Scientist: Which surface does this nanobody cover on its target, the lipocalin-like domain-containing protein from Capnocytophaga?

The target is: MKYISLFFISVFVGITTSCKQEITKQELSALNGYWEIEKVTTAEGQVKEYKINTTVDYIQLEENEKGFRKKVYPNLNGRYQTSDNAEFFTLKKNTDTQWEIIYQTNENTWTEILTSINANHFQVLNQAGVTYHYKRWQSFDLQQ

The starting binder is: EVQLVESGGGLVQAGGSLRLSCVASGITVRYSILAWYRQPPGNERDWVATIIGSLTDYADSVKGRFTVSRDNAKNTLYLQMNSLEPEDTATYYCWDLGSKIWGQGTLVTVSS

A model of the two together, with the target as the first chain:
């Protein structure tokens, strides 16, 4: 009787690199300007897309990682106005190297995680696990 | 800190042309909603023109004569004023909708 023992040494050579890149402080300047919601992804993964928006958000980032966000809407003369009240925020990098947007109003504080940003889009994750996808408002929707 | 600085005003004869400039800091002109206003002597400030993305809009009194534009590389807003009339005499201001900041103004005087 002959026993053949095959010893298979499985060497995991696979190195998986994360595709998620850290957002740099310099990239934060792209938050400036006017934004409209493109789609919302719920914590369960369901997606609601938006084709036509009646409101736009204006974001202004200041040098000390602080800024504000206002609503934009047409006034009675057909020109645009911003809301009288702003939502003030601070950008802070957390211990996991993620950028947090920390909003502060008189009554409330809440936090969103900035998960991606470029010249034309940004994405945030809220505390309820909902992802908001914004596209830059380029006024072509107003020209239709 | 948002700052808007107008220039290019002066004295011009009726029928002439001027180009006004508004140099911005603290905002990105590419992504801003910007407007020109004017204040005639002794009068209230009047809307002239707005630029938002590729969209422009004008007061009826200046349509066809004035053109608003921008140079994103120079972070500068422009107002090209052609076929100037004495009624165009005013201090011209640029204005940023987002910050609600005004420039200090540049005087345009159109002589008959």
């Amino acid at each position: 009787m002959k026993y053949i023992s095959l010893f298979f040494i499985s060497v995991f050579v696979g190195i998986t690199t994360s595709c998620k890149q850290e957002i740099t402080k310099q990239e934060l300047s792209a938050l400036n300007g006017y934004w409209e919601i493109e789609k919302v992804t719920t914590a369960e993964g369901q997606v609601k897309e938006y084709k036509i928006n009646t409101t736009v958000d204006y974001i202004q980032l200041e040098e000390n990682e602080k800024g504000f966000r206002k609503k934009v809407y047409p006034n009675l003369n057909g020109r645009y106005q911003t809301s009288d009240n702003a939502e003030f925020f601070t950008l802070k990098k957390n211990t996991d190297t993620q950028w947090e947007i920390i909003y502060q109003t008189n009554e409330n504080t809440w936090t969103e995680i900035l998960t991606s940003i470029n010249a034309n889009h940004f994405q945030v994750l809220n505390q309820a696990g909902v992802t908001y996808h914004y596209k830059r408002w380029q006024s072509f929707d107003l020209q239709q | 800190e948002v700052q808007l600085v107008e220039s290019g005003g002066g004295l011009v004869q009726a029928g002439g042309s001027l180009r006004l400039s508004c140099v911005a800091s603290g905002i990105t002109v590419r992504y801003s909603i910007l407007a020109w206003y004017r204040q005639p002597p002794g009068n209230e400030r009047d809307w002239v023109a707005t630029i938002i993305g590729s969209l422009t809009d004008y007061a009826d009194s200046v349509k066809g004569r004035f053109t608003v534009s921008r140079d994103n590389a120079k972070n500068t807003l422009y107002l090209q004023m052609n076929s100037l009339e004495p009624e165009d005499t005013a201090t011209y201001y640029c204005w940023d909708l987002g910050s609600k900041i005004w420039g200090q103004g540049t005087l345009v005087t159109v002589s008959s």

Colleague: It covers several strands and nearby loops, where the target's aromatic Tyr34, Tyr80 and Trp137 lie among polar residues such as Lys70, Thr82 and Arg136. None of these binders has been made or tested, so structures and binding effects alike are predictions. Numbering runs sequentially along each chain, without an antibody scheme. Each step is compared with the reference, the best design so far.

Scientist: Take K100E. In the binder's CDR3, Lys100 rests against target Thr82 and forms a salt bridge with Asp84. True or false: the variant and the starting design bind about equally?

Colleague: True, as predicted, so the reference stays. Glu100 forms a salt bridge with target Lys70 and a hydrogen bond to Thr82. Binder Ile52 also shifts from target Ser139 to Tyr80, and binder Arg70 bonds to target Gln143. Either charge finds a partner here, which may explain the even trade.

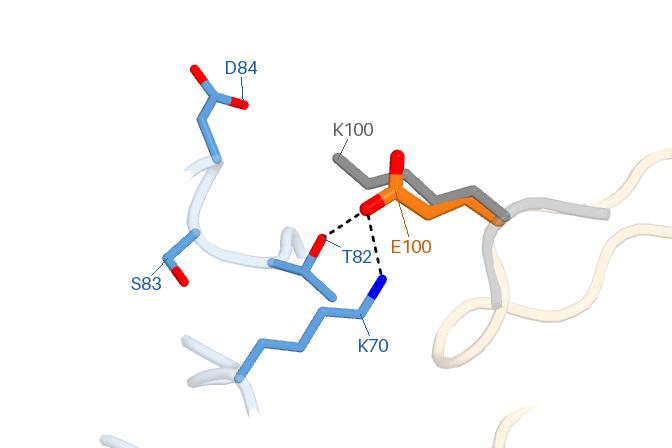
K100E, with the old side chain gray, the new one orange, and target Lys70, Thr82 and Asp84 blue. Each close-up shows one of several predicted models, with close polar atoms joined by dashes; the text follows the consensus of the predictions, so the two can differ.

Scientist: Binder Tyr31, in CDR1, lies against target Arg136. Is binding gained or reduced with Y31F?

Colleague: Neither; predicted binding is about unchanged, and Tyr31 stays. Phe31 keeps target Arg136 and adds Phe140, while binder Ile52 picks up target Tyr80. The hydroxyl seems dispensable as long as the ring remains.

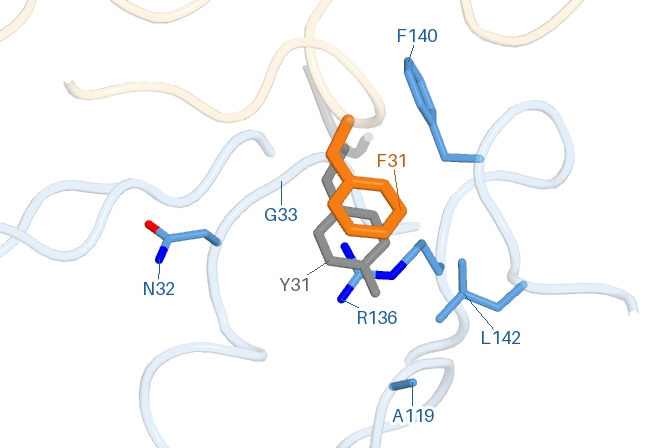
Y31F beside target Asn32, Arg136 and Phe140.

Scientist: The backbone of Gly98, in CDR3, hydrogen-bonds to target Tyr34 and Lys70. How would you rate G98F?

Colleague: Most likely harmful to modelled binding, so it is dropped. The variant has no reliable placement on the target. Glycine probably lets the loop approach closely enough for those backbone bonds, leaving little room for a ring.

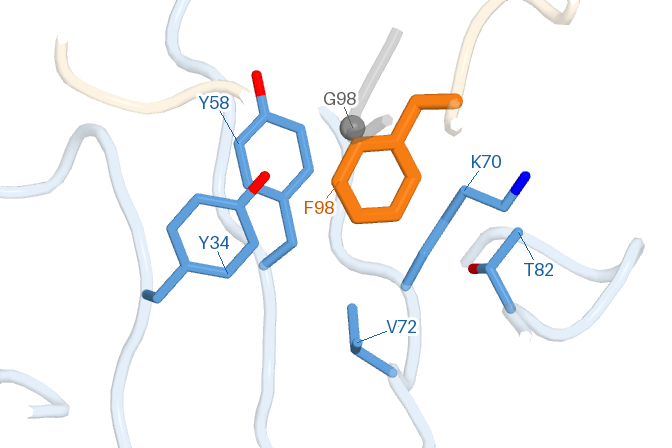
G98F among target Tyr34, Tyr58, Lys70 and Thr82.

Scientist: Ile33, in CDR1, sits against target Tyr34 and Trp137. Would you label I33M a gain, a loss or neutral?

Colleague: A predicted loss, and the swap is not kept. The binding arrangement becomes too uncertain to assign contacts to Met33. A long, flexible side chain may suit these rings less well than a compact, branched one.

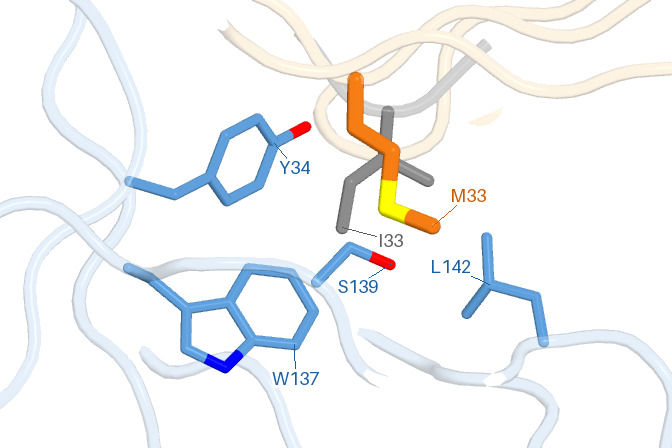
I33M next to target Tyr34 and Trp137.

Scientist: Then take I33L, at that same contact with target Tyr34 and Trp137. Is this a stronger or a weaker candidate?

Colleague: Stronger, the predictions suggest, and it becomes the reference. Leu33 itself touches only target Tyr34, but the surroundings adjust. The backbone of binder Gly26 bonds to target Gln60, binder Tyr31 reaches target Ala30, and binder Ile52 moves from target Ser139 to Tyr34. Moving the branch one carbon outward may let the whole face seat better.

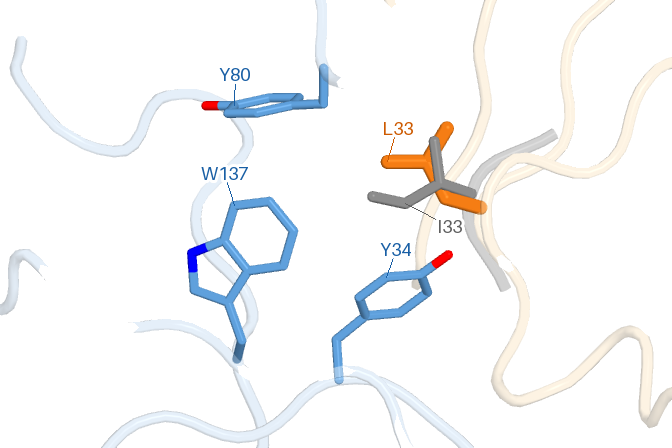
I33L with target Tyr34, Tyr80 and Trp137.

Scientist: Now Y31F+D96E+L97F. Binder Tyr31 touches target Ala30, Asn32 and Arg136. In CDR3, Asp96 has no consistent partner, while Leu97 nestles among target Tyr34, Tyr80, Gln81 and Thr82, its backbone bonded to Thr82. True or false: this binds about as well as the reference?

Colleague: False; it is predicted to bind far worse, with no dependable pose, and is discarded. Y31F was tolerated earlier, so suspicion falls on the CDR3 swaps. Phenylalanine could crowd the leucine's site, but this step cannot separate that from D96E.

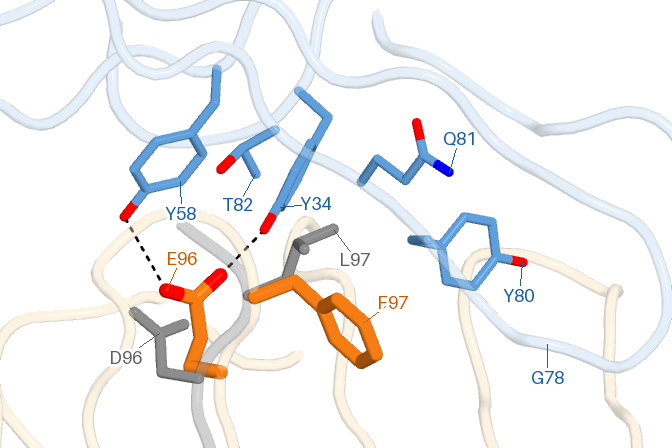
L97F and D96E near target Tyr34, Tyr80, Gln81 and Thr82.

Scientist: Ile27, in CDR1, only grazes target Tyr58 and Gln60. Does I27V increase or reduce binding?

Colleague: Neither, by the computed result, so the reference holds. Val27 grazes the same pair, although the backbone bonds from binder Gly26 to target Gln60 and from binder Leu97 to target Thr82 drop out. Such a peripheral side chain probably contributes little.

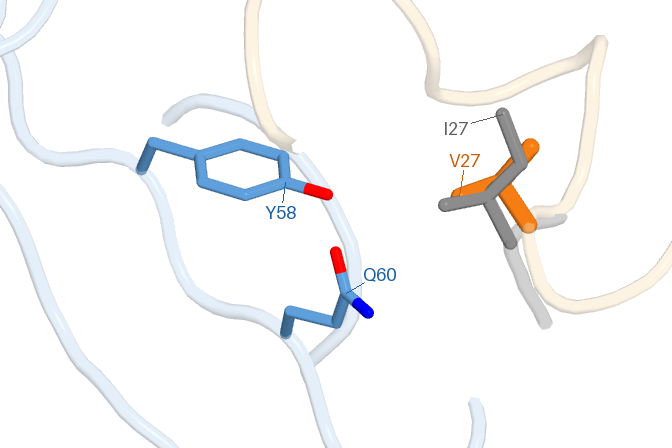
I27V beside target Tyr58 and Gln60.

Scientist: L97Y changes only the binder leucine that sits among target Tyr34, Tyr80, Gln81 and Thr82. How does it rate?

Colleague: Very harmful, most likely: predicted binding falls sharply, and Leu97 stays. No trustworthy pose emerges. My inference is that the site fits leucine's shape closely and cannot accommodate a long, flat phenol.

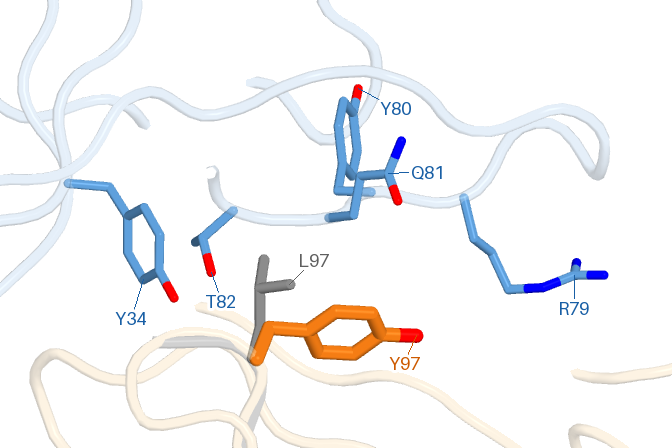
L97Y, overlaid on the earlier design's pose, with target Tyr34, Tyr80, Gln81 and Thr82.

Scientist: In CDR2, Leu55 leans on target Ser139 and Phe140. Is L55N a gain, a loss or neutral?

Colleague: A predicted gain, making I33L+L55N the reference. Asn55 hydrogen-bonds to the backbone of target Gln138. A loop offers exposed backbone groups, and a short amide that pairs with one may suit this spot better than a purely greasy contact.

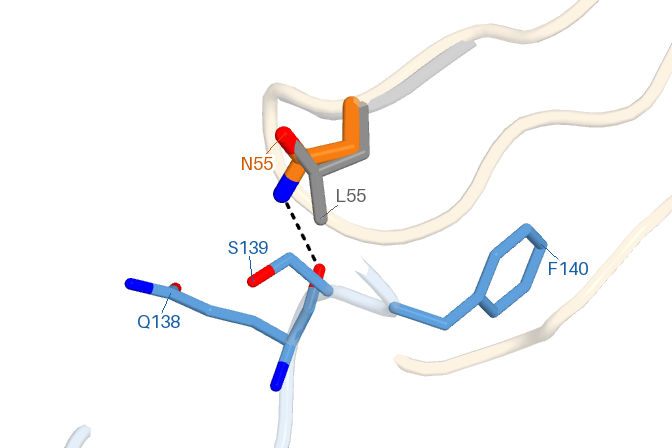
L55N alongside target Gln138, Ser139 and Phe140.

Scientist: In this new reference, binder Ile27 still just brushes target Tyr58 and Gln60. Would I27V now make a stronger or a weaker candidate?

Colleague: Neither; it looks equivalent in the predictions and is not adopted. Val27 makes the same light contact, again suggesting that isoleucine's extra carbon does little here.

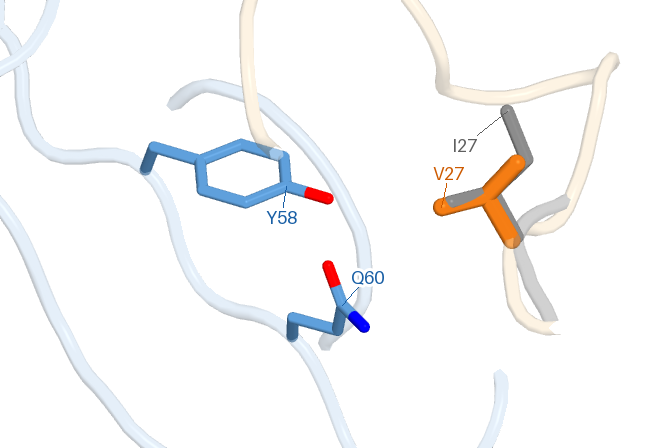
I27V facing target Tyr58 and Gln60.

Scientist: Consider I27L+Y31Q+N55H. Binder Ile27 skims target Tyr58 and Gln60, binder Tyr31 meets target Ala30, Asn32 and Arg136, and binder Asn55 bonds to the target's Gln138 backbone. Suppose I claim that variant and reference bind about equally. True or false?

Colleague: False; expected binding is far worse, and none of these swaps is kept. The binder cannot be placed with confidence. Losing the ring at 31 and the amide at 55 could weaken separate patches at once, but no single swap can be blamed.

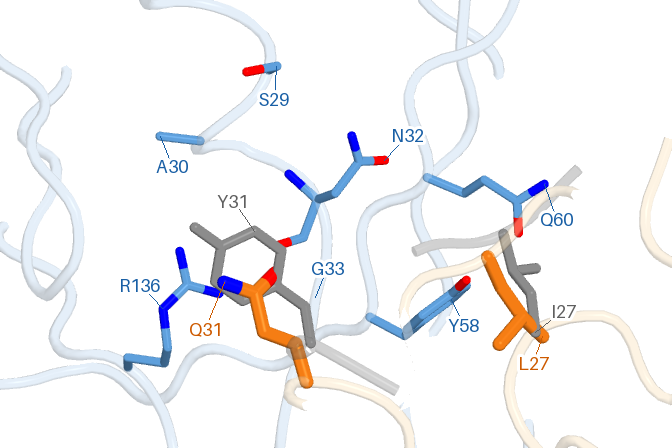
Y31Q and I27L with target Ala30, Asn32, Tyr58, Gln60 and Arg136.

Scientist: L97I puts an isomer in place of the binder leucine that contacts target Tyr34 and Tyr80 through Thr82. Is binding gained or reduced?

Colleague: Greatly reduced, according to the prediction, so Leu97 remains. There is no convincing pose to inspect. Since size is unchanged, shape is the likely issue: isoleucine branches right beside the backbone, which could disturb both the packing and the bond to target Thr82.

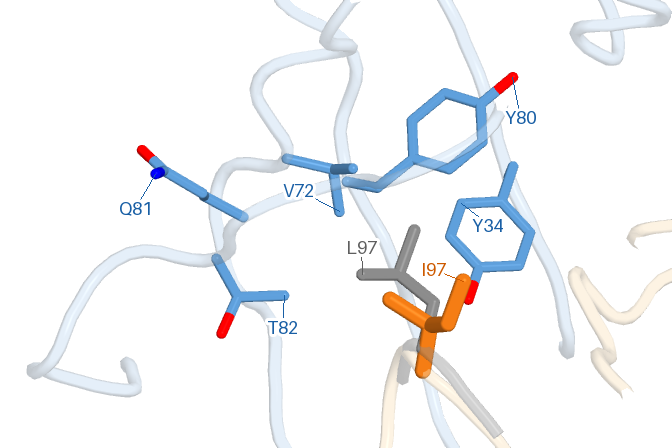
L97I among target Tyr34, Val72, Tyr80, Gln81 and Thr82.

Scientist: Back to binder Gly98, with its backbone bonds to target Tyr34 and Lys70. How would you rate G98P?

Colleague: Most likely very harmful to predicted binding, and it is set aside. The pose is unresolved. Proline removes the backbone NH, restricts the loop and adds bulk. Together with G98F, this suggests the position needs glycine's small size or flexibility.

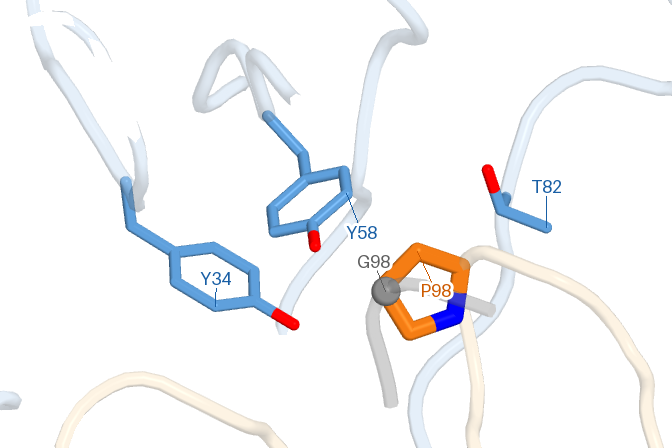
G98P near target Tyr34, Tyr58 and Thr82.

Scientist: What about L33I+W95L+G98P? Binder Leu33 now contacts target Tyr34 and Trp137, Trp95 in CDR3 hardly reaches target Tyr80, and binder Gly98 makes those same backbone bonds. Gain, loss or neutral?

Colleague: A large predicted loss, again without a credible pose, so the reference stands. G98P does similar damage alone and could account for it. Undoing I33L may add to the cost, while the effect of W95L is unknown.

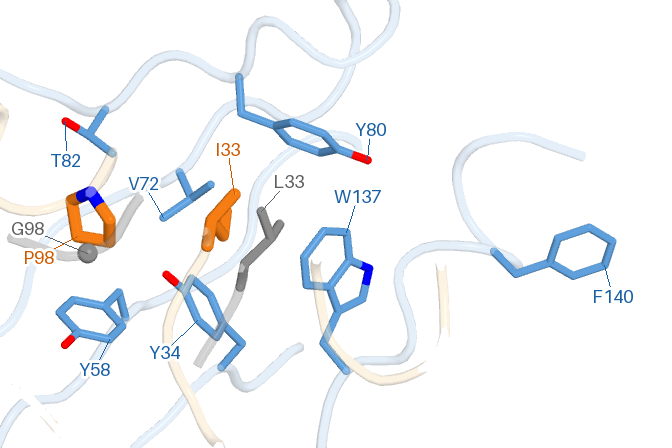
G98P and L33I with target Tyr34, Tyr80, Thr82 and Trp137.

Scientist: Next is I27V+T50A+K100M. Binder Ile27 brushes target Tyr58 and Gln60, and Thr50, in CDR2, touches target Phe140. Binder Lys100 lies against target Thr82, bonds to its backbone and pairs with Asp84. A stronger or a weaker candidate?

Colleague: Stronger, it seems from the predictions, and all three swaps enter the reference. Val27 and Ala50 keep their predecessors' partners, while Met100 trades the polar bonds for packing along target Gln81 and Thr82. I27V alone is neutral, which points toward the other two. Alanine may give target Phe140 more room, and methionine may cover the strand without the cost of burying a charge, but neither swap is isolated.

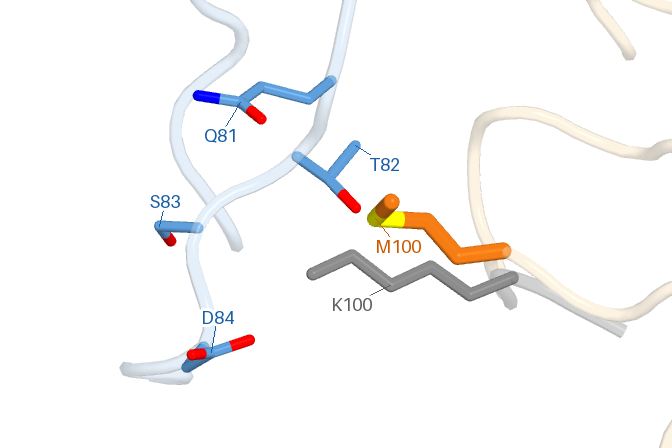
K100M along target Gln81, Thr82, Ser83 and Asp84.

Scientist: Binder Tyr31 now rests on target Asn32 and Arg136. True or false: Y31L leaves binding about equal to the reference?

Colleague: False; modelled binding is far worse, so Tyr31 stays. The variant's contacts cannot be assigned reliably. With phenylalanine tolerated earlier, and glutamine part of a losing combination, the likely need is a flat ring against target Arg136.

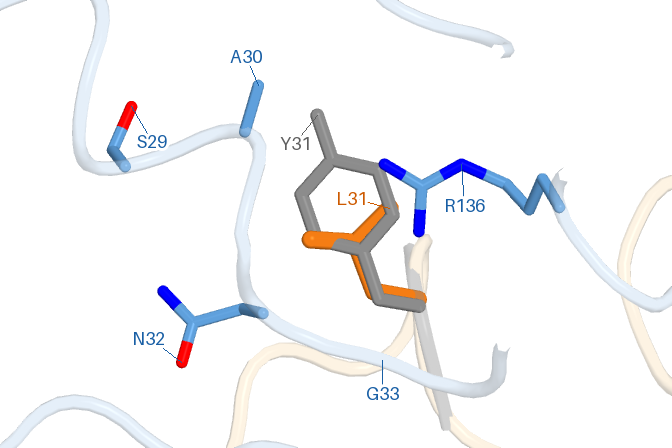
Y31L beside target Ala30, Asn32 and Arg136.

Scientist: Binder Leu97 still contacts target Tyr34, Tyr80, Gln81 and Thr82. On this reference, is binding gained or reduced with L97I?

Colleague: Reduced in the prediction, and the swap is dropped again. This time there is a pose: Ile97 retains only target Tyr80 and loses the backbone bond to Thr82. Binder Leu33 moves from target Trp137 to Tyr80, while binder Gly26 and Trp47 let go of target Gln60 and Arg79, respectively. A local mismatch appears to unsettle the wider interface.

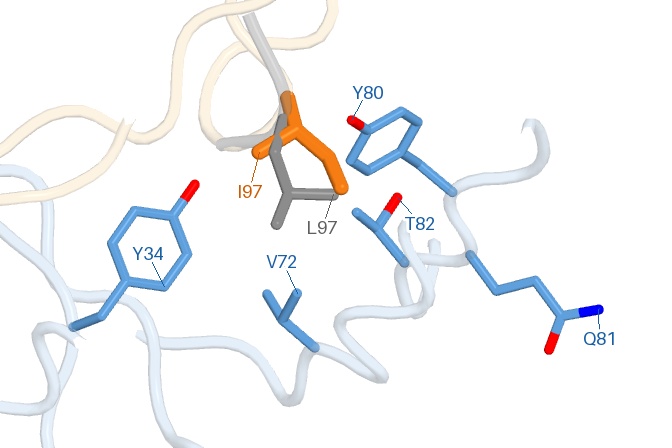
L97I with target Tyr34, Tyr80, Gln81 and Thr82.

Scientist: Ile52, in CDR2, contacts target Tyr34, Trp137, Gln138 and Phe140. How does I52S rate?

Colleague: Harmful, most likely; predicted binding weakens, and Ile52 is retained. Ser52 reaches only target Phe140. A small polar side chain presumably cannot fill the space between those aromatic rings.

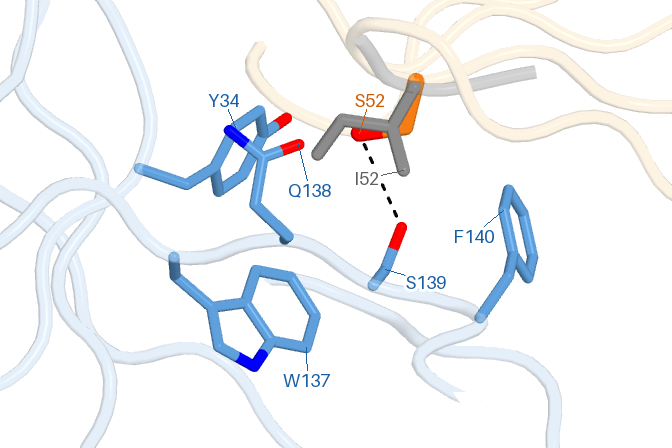
I52S among target Tyr34, Trp137, Gln138 and Phe140.

Scientist: Which design comes out best overall?

Colleague: The one carrying I27V+I33L+T50A+L55N+K100M. It is predicted to bind far better than the start, with moderate confidence in the modelled interface.

Its sequence is: EVQLVESGGGLVQAGGSLRLSCVASGVTVRYSLLAWYRQPPGNERDWVAAIIGSNTDYADSVKGRFTVSRDNAKNTLYLQMNSLEPEDTATYYCWDLGSMIWGQGTLVTVSS

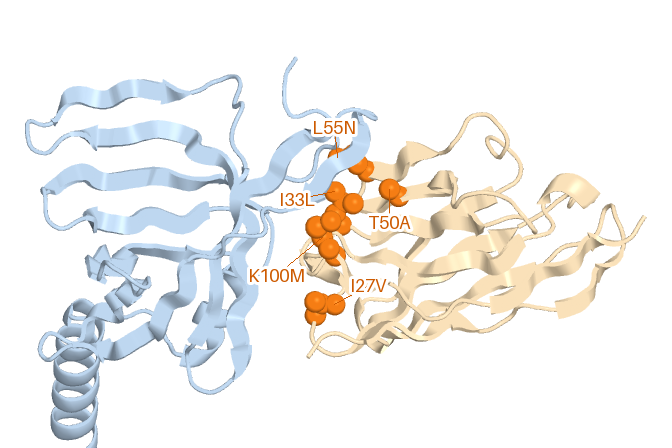
The whole final complex, with the target pale blue, the binder pale orange and the side chains that differ from the start as orange spheres.

Scientist: So what does this target want from a binder?

Colleague: The predictions favor a closely fitted CDR3, with Leu97 against target Tyr34 and Tyr80 through Thr82, and Gly98 offering its backbone to target Tyr34 and Lys70. In CDR1, they favor an aromatic ring at 31 for target Arg136 and leucine at 33 for target Tyr34. In CDR2, they favor hydrophobic Ile52 among the target's rings and Asn55 bonded to its Gln138 backbone.

Binder Ala50 and Met100 are supported only as part of a combination, and there is some latitude at 27 and in the charge at 100. The swaps to avoid are a ring or isoleucine at 97, bulk or proline at 98, methionine at 33, serine at 52 and loss of the ring at 31. Side-chain shape seems to matter as much as hydrophobicity, since even leucine and isoleucine are not interchangeable at 33 or 97.